The target, a DUF2442 domain-containing protein from Chitinophagaceae: MQFPKIISVEALQKYKLNLLFSDGTEGVYDVEDIAGKGVFKIWDVDENFFKVFINRESGAISWPGEIDIDTINAYCTIKKISPENCFQKQVKYAADQ

The starting binder, a 121-residue nanobody (VHH): QVQLQESGGGLEQPGGSLRLSCATSGVTFSNVLFGWYRQAPGKQRELVATFFDGDFTWYADFVEGRFTISRDNAKNTVYLQMNGLRPEDTAVYYCHARDVSLPVSRRKHYWGQGTQVTVSS

Here is the predicted structure of the unmutated complex.
Amino acid sequence: MQFPKIISVEALQKYKLNLLFSDGTEGVYDVEDIAGKGVFKIWDVDENFFKVFINRESGAISWPGEIDIDTINAYCTIKKISPENCFQKQVKYAADQ
Amino acid sequence: QVQLQESGGGLEQPGGSLRLSCATSGVTFSNVLFGWYRQAPGKQRELVATFFDGDFTWYADFVEGRFTISRDNAKNTVYLQMNGLRPEDTAVYYCHARDVSLPVSRRKHYWGQGTQVTVSS
Repeated sequence: MQFPKIISVEALQKYKLNLLFSDGTEGVYDVEDIAGKGVFKIWDVDENFFKVFINRESGAISWPGEIDIDTINAYCTIKKISPENCFQKQVKYAADQ
Repeated sequence: QVQLQESGGGLEQPGGSLRLSCATSGVTFSNVLFGWYRQAPGKQRELVATFFDGDFTWYADFVEGRFTISRDNAKNTVYLQMNGLRPEDTAVYYCHARDVSLPVSRRKHYWGQGTQVTVSS
């Protein structure tokens, strides 16, 4: 079993990201629920939300300033995988390392 | 203009091998998600394997290690090496490409015409 890698990210508008994974999965991931909280306050300064990129070493969805979000939760949300099943995928993926 | 053309399909025995080729034009390989899909009669088209720059490959669970996707940049060709063929692999196989260097609003799905793979039962 293999977990797909993120290959493209684009901020469409605050706070929506288009994500594309190596298995062809594509969708919009909405992060409004964490906007304005903690380190994510930077998204509301200048055009920082739109400076999103893929950190090629970690595979994380990232912003300047060492700010990132996990790709596994994003993938499961787009695939409409329940939180319980998403946790099982994370446990299985970690055990295969 | 992006064009994809498959070849290499045919009739095989169970356990046999085929190598599918997808000749490409109008693409730059470095930022293109390539895929092989298949469609059996009466079924939905399903993803078989993908290849993305940096040797990011993905295979569907049903492949079970029998198929390998690869590319030859000098020939502008993407391959699917199919080993251990089974009757359930019988389908039309399609090459697919997406240029992810483009903004989302300008990305398109590009498909070849397909090549028939038939594995006798």

The site comprised target strand residues I7, S8, E10, N18, L20, F21, G24 and E26, and loop residues Q2, P4, K5, S22 and D23. The binder's CDR1 met I7, L20 and S22, its CDR2 lay along K5, I7, S22 and D23, and its CDR3 reached S8, E10, N18, L20 and E26. Numbering is sequential along each chain and follows no antibody scheme.

All structures and binding effects here were computed, so experiments might show something different. A script chose the mutations, applying each set to the best design so far, the parent sequence.

## Step 1: L33A + Y59N

With L33A + Y59N, predicted affinity was much lower. In CDR1, L33 had rested against the target's I7, L20 and S22, while Y59 in CDR2 had no stable contact. The variant could not be placed reliably. Alanine may be too short to cover that largely hydrophobic patch, though Y59N could also have contributed.

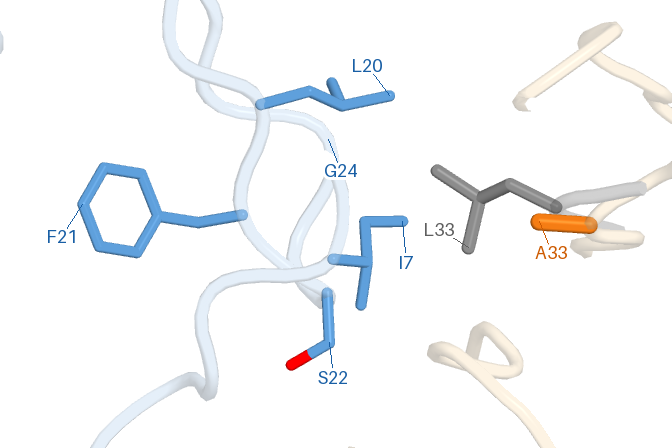
L33A overlaid on the parent's pose near target I7, L20 and S22, with the old side chain gray, the new one orange and target residues blue. The close-ups each come from a single predicted structure, whose polar contacts are dashed; some don't hold up in repeat predictions, and the text doesn't count them.

## Step 2: T50M + F56Y

The CDR2 pair T50M + F56Y made the modelled interaction far weaker. T50 had hydrogen-bonded to the backbone of target S22, and F56 had leaned on K5. No dependable pose emerged for the variant. Methionine lacks threonine's hydroxyl, which makes loss of that bond a plausible cause, but the two mutations were not separated.

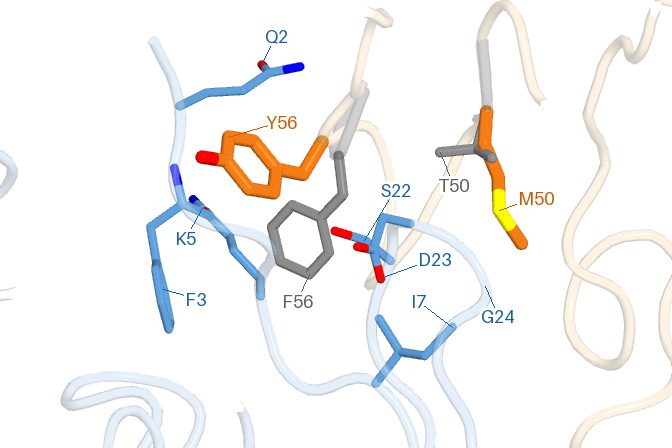
T50M and F56Y overlaid on the parent's pose, near target K5, I7, S22 and D23.

## Step 3: F56I + K108I

F56I + K108I made the modelled interaction stronger. I56 kept the contact with target K5 and added I7, suggesting that a branched aliphatic side chain suits this spot. The binder's W58 gained P4 and S22, while L33 lost S22. CDR3 position 108 had no lasting contact as either residue, although an indirect effect remains possible. Both mutations entered the parent sequence.

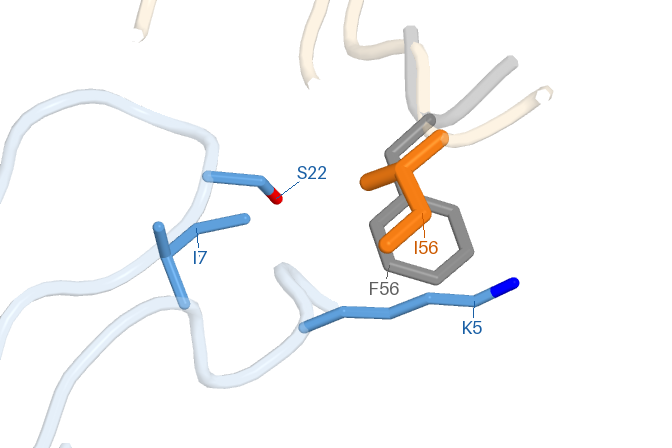
F56I beside target K5, I7 and S22.

## Step 4: T50L + R98H

T50L + R98H was expected to hurt binding. L50 touched target D23 but gave up the hydrogen bond to S22. In CDR3, R98 had contacted L20 and formed a salt bridge with E26, whereas H98 only grazed L20. The binder's L33, L47 and I56 also lost L20, D23 and I7, respectively. A new backbone hydrogen bond from V100 to target S8 apparently did not make up for these losses.

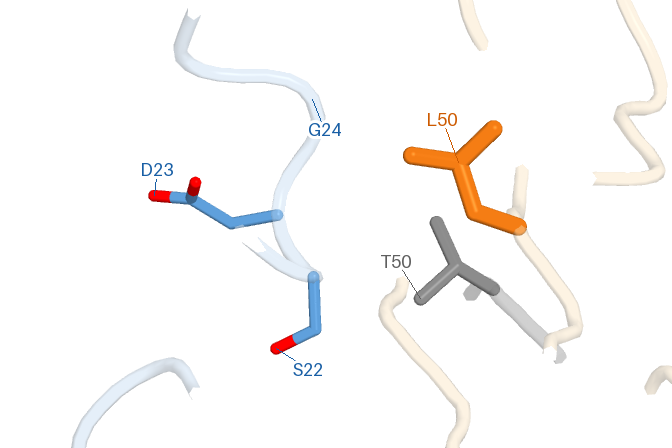
T50L beside target S22, D23 and G24.

## Step 5: W58Y + R98N

For W58Y + R98N, predicted affinity was higher. Y58 in CDR2 kept target P4 and D23 and exchanged S22 for Q2, and its neighbor Y59 gained a backbone hydrogen bond to Q2. The smaller ring may have let CDR2 settle against the target's N-terminus. N98 only brushed L20 and made no salt bridge to E26, so that bridge looked dispensable here. Both mutations were carried forward.

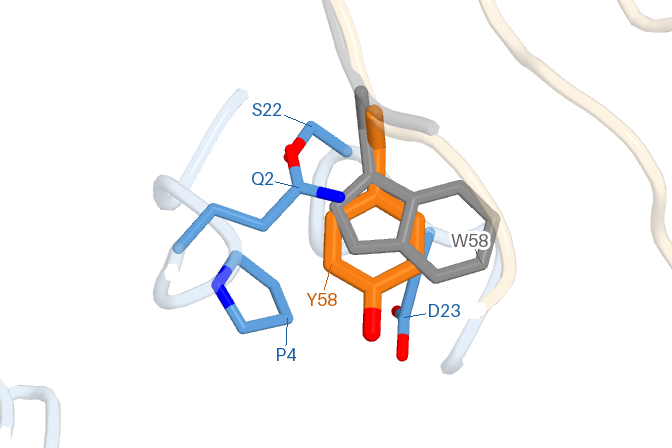
W58Y among target Q2, P4, S22 and D23.

## Step 6: T50Y + Y58L

The predicted effect of T50Y + Y58L was strongly negative. The parent used T50 to bond to the target's S22 backbone and Y58 to cover Q2, P4 and D23, but the variant's placement was uncertain. Tyrosine may be too bulky at 50, and leucine lacks the flat ring face found at 58. Either could have been responsible.

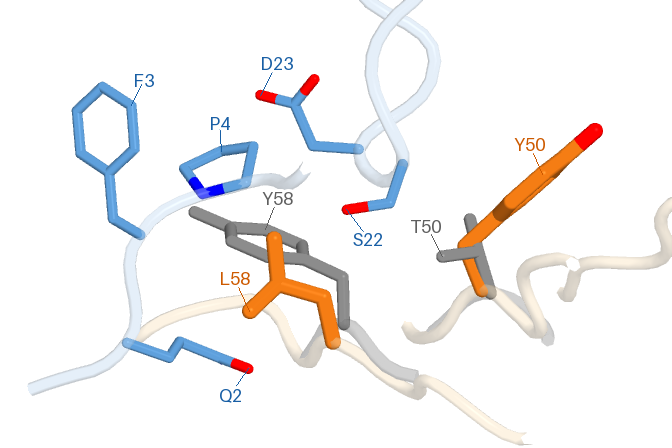
T50Y and Y58L overlaid on the parent's pose, near target Q2, P4, S22 and D23.

## Step 7: L33Q + V100L

The L33Q + V100L variant was predicted to bind much more weakly. Q33 retained target I7 and hydrogen-bonded to the S22 backbone, but lost L20. In CDR3, L100 kept L20 and shifted from S8 to I7, and the binder's Y59 lost its bond to Q2. A polar amide beside the hydrophobic patch, or a longer side chain at 100, may have cost more than the new hydrogen bond supplied.

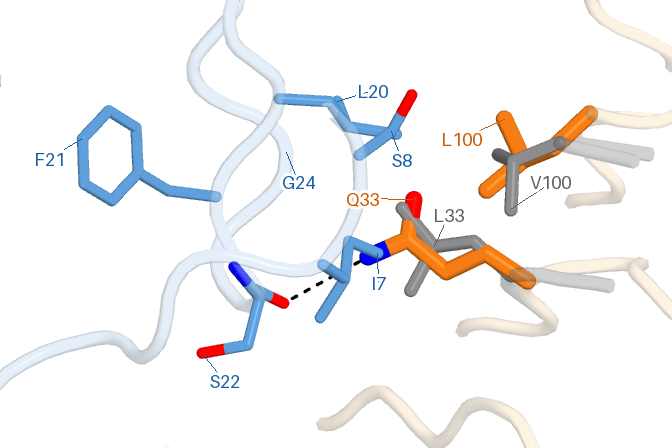
L33Q and V100L around target I7, S8, L20 and S22.

## Step 8: L33F + Y58M

L33F + Y58M was expected to hurt considerably. L33 had covered target I7 and L20, and Y58 had lain against Q2, P4 and D23. With no trustworthy pose for the variant, the explanation is tentative: phenylalanine may crowd the space that leucine filled, or flexible methionine may be a poor substitute for the ring at 58.

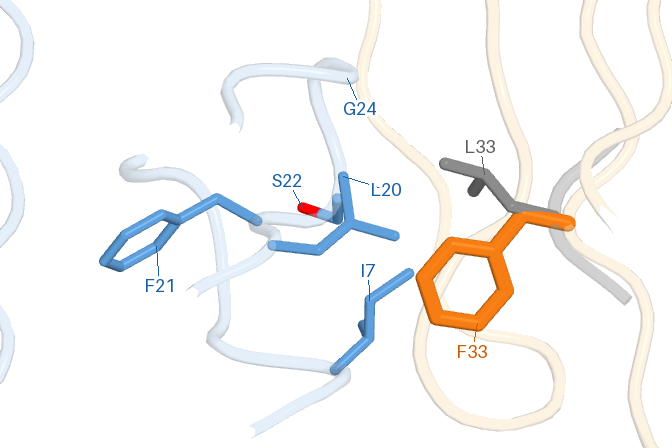
L33F overlaid on the parent's pose, near target I7, L20 and S22.

## Step 9: Y59F + V100I

Y59F + V100I left predicted affinity essentially unchanged. F59 preserved the hydrogen bond to target Q2, as makes sense for a bond formed by the binder's backbone. I100 kept S8 but no longer touched L20. Isoleucine shares valine's beta branch, which may explain why it was tolerated. The parent sequence stayed in place.

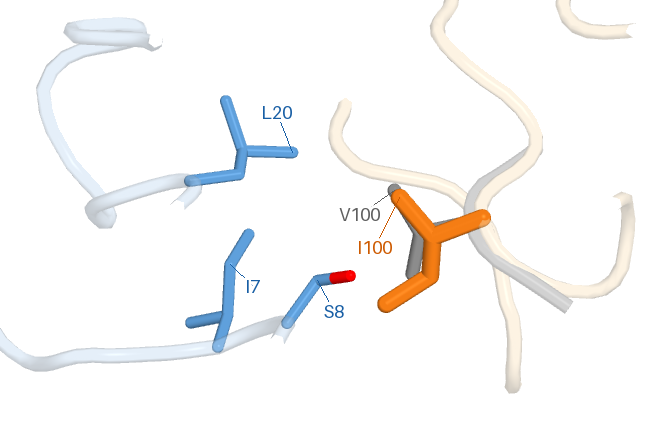
V100I beside target I7, S8 and L20.

## Step 10: V104G + R107V

After the CDR3 mutations V104G + R107V, the modelled interaction was much weaker. G104 kept the backbone hydrogen bond to target E10 but lost valine's contacts with E10 and N18. V107 touched E26, yet could replace neither arginine's salt bridge to it nor its hydrogen bond to S8. The binder's H109 gained a hydrogen bond to E26, while L33 lost I7. Shortening both side chains probably loosened CDR3's hold on the strands.

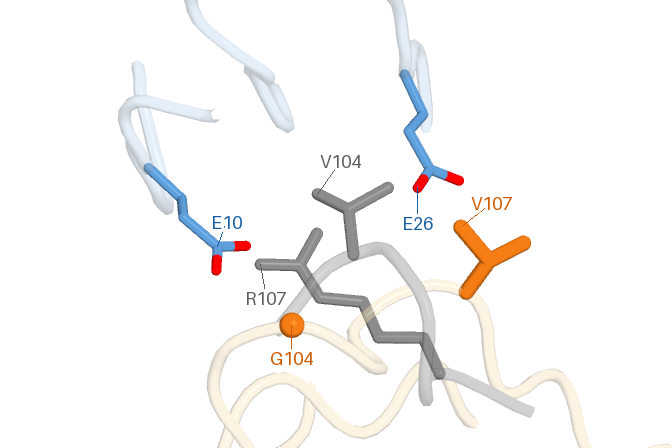
V104G and R107V near target E10 and E26, with the parent overlaid on the variant's pose.

## Step 11: T50N + Y58H

The predicted effect of T50N + Y58H was roughly neutral. N50 maintained the hydrogen bond to the target's S22 backbone. H58 kept P4 and D23 and traded Q2 for S22, while the binder's L33 lost L20. A small polar residue and another flat ring seemed able to do much the same jobs, but the pair was not adopted.

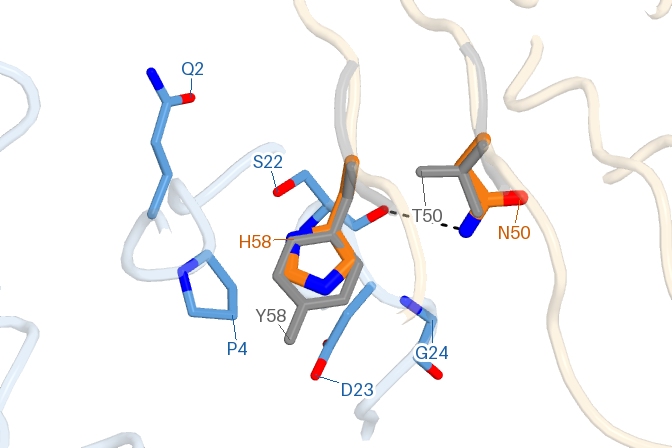
T50N and Y58H near target Q2, P4, S22 and D23.

## Step 12: T57A + Y58F

Predicted affinity fell sharply with T57A + Y58F. In CDR2, T57 had made only glancing contact with target Q2, while Y58 covered Q2, P4 and D23. The variant had no well-defined pose, and the old contacts do not explain so large a drop. Threonine might have supported the local shape of CDR2, or the tyrosine hydroxyl might have mattered in this setting.

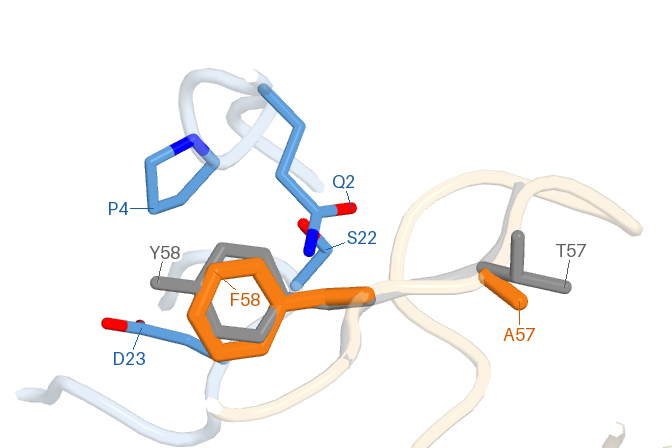
T57A and Y58F overlaid on the parent's pose, near target Q2, P4 and D23.

## Step 13: V100L + R107T

V100L + R107T gave a far weaker modelled interaction. L100 held on to target L20 but lost S8. T107, short and uncharged, made no persistent contact, so arginine's links to S8 and E26 both vanished. This echoed step 10, although V100L had also appeared in the large predicted loss of step 7 and may share the blame.

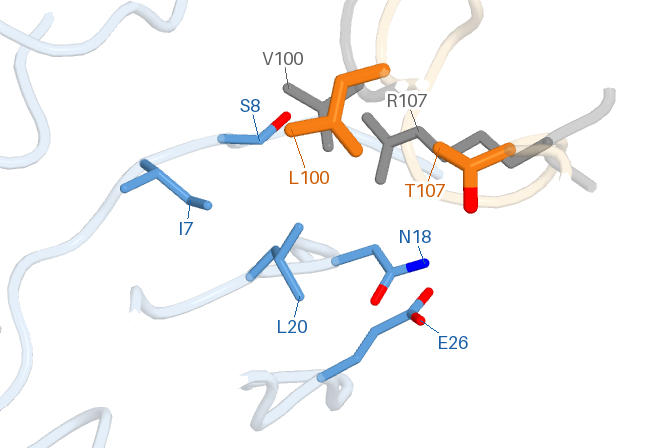
V100L and R107T near target S8, L20 and E26.

## Step 14: L33I + I56E

With L33I + I56E, the binder was predicted to bind far more weakly. L33 had contacted target I7 and L20, and I56 had contacted K5 and I7. The variant could not be positioned with confidence. Although glutamate could in principle pair with K5, it would also put a charge beside hydrophobic I7. The altered branching at 33 was another possible cause.

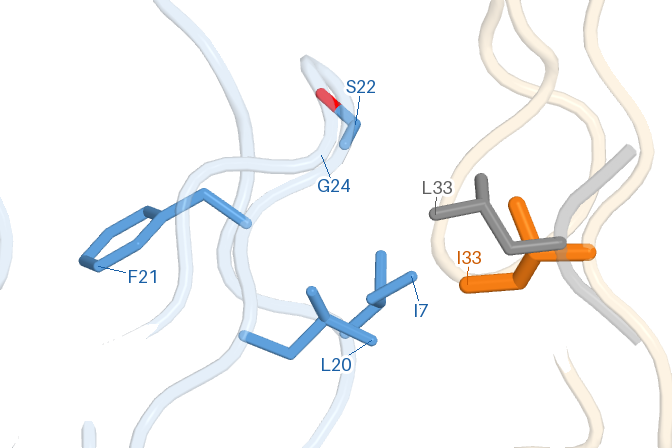
L33I overlaid on the parent's pose, near target I7, L20 and S22.

## Step 15: I56Y + Y58E

I56Y + Y58E had a large negative predicted effect. Y56 still touched target K5 and I7. E58 contacted P4, S22 and D23 and hydrogen-bonded to S22, which the binder's L33 also regained. However, position 58 lost Q2, and so did the Y59 backbone. Placing a carboxylate next to acidic D23 was probably unfavorable, though Y56, also present in step 2, may have contributed.

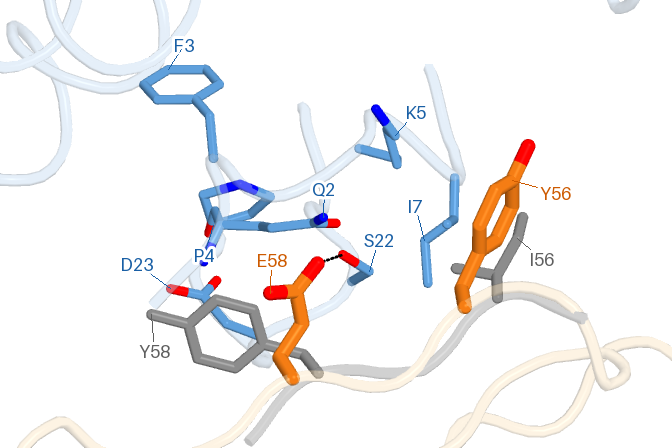
I56Y and Y58E near target Q2, P4, K5, I7, S22 and D23.

## Step 16: Y58F + N98R

Y58F + N98R made little difference to the modelled interaction. F58 kept target P4 and D23 but lost Q2, and Y59's bond to Q2 disappeared. R98 restored the salt bridge with E26, so a gain and a loss may have cancelled. Since Y58F was tolerated here, the drop in step 12 may have depended on T57A, though position 98 also differed. The parent sequence was retained.

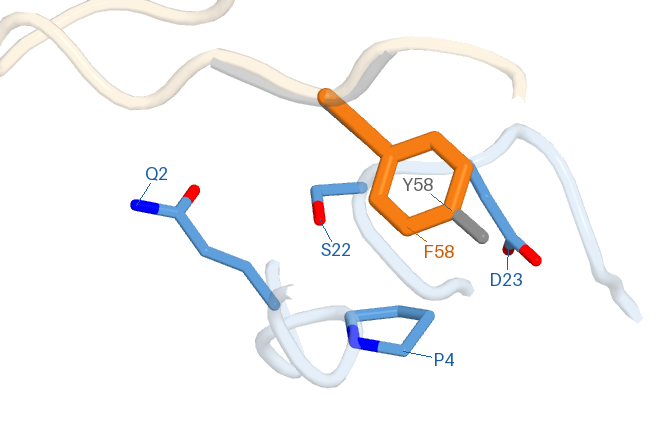
Y58F among target Q2, P4, S22 and D23.

## The resulting design

The best design came from step 5 and carried F56I + W58Y + R98N + K108I. Its predicted affinity was much higher than the starting binder's, with moderate confidence in the modelled interface.

Its sequence: QVQLQESGGGLEQPGGSLRLSCATSGVTFSNVLFGWYRQAPGKQRELVATFFDGDITYYADFVEGRFTISRDNAKNTVYLQMNGLRPEDTAVYYCHANDVSLPVSRRIHYWGQGTQVTVSS

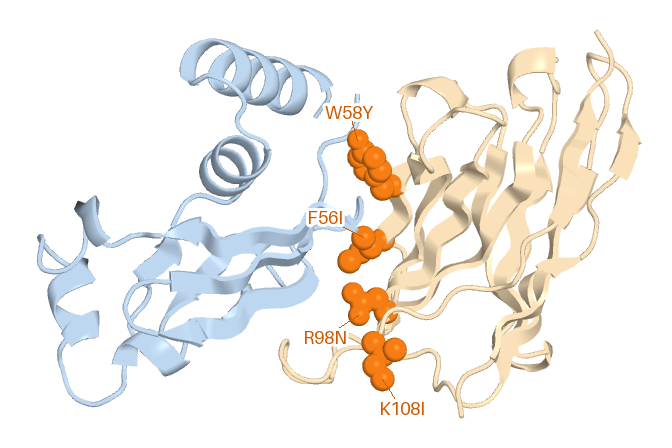
The final complex, with the target pale blue, the binder pale orange and the side chains that differ from the start as orange spheres.

## What this target wants

Mutations always came in pairs, so preferences at single positions are inferences. Over the target's I7 and L20, the predictions favored hydrophobic cover from binder L33, F52 and I56, with a beta-branched valine or isoleucine at 100 beside S8. At the target's loops, they favored a small hydrogen-bonding residue at 50 (threonine or asparagine) for the S22 backbone and a single aromatic ring at 58 against P4 and D23. Tyrosine there also reached Q2, as did the backbone of 59. Framework L47 touched D23 but, like F52, was never varied.

Along the strands, the favored designs kept V104 against target E10 and N18, and R107 linking S8 and E26. A further salt bridge to E26 from position 98 appeared optional.

The predictions argued against replacing L33 or R107, and against larger hydrophobic residues at 50, tyrosine or glutamate at 56, nonaromatic residues at 58 and leucine at 100. They also advised caution with T57A and V104G.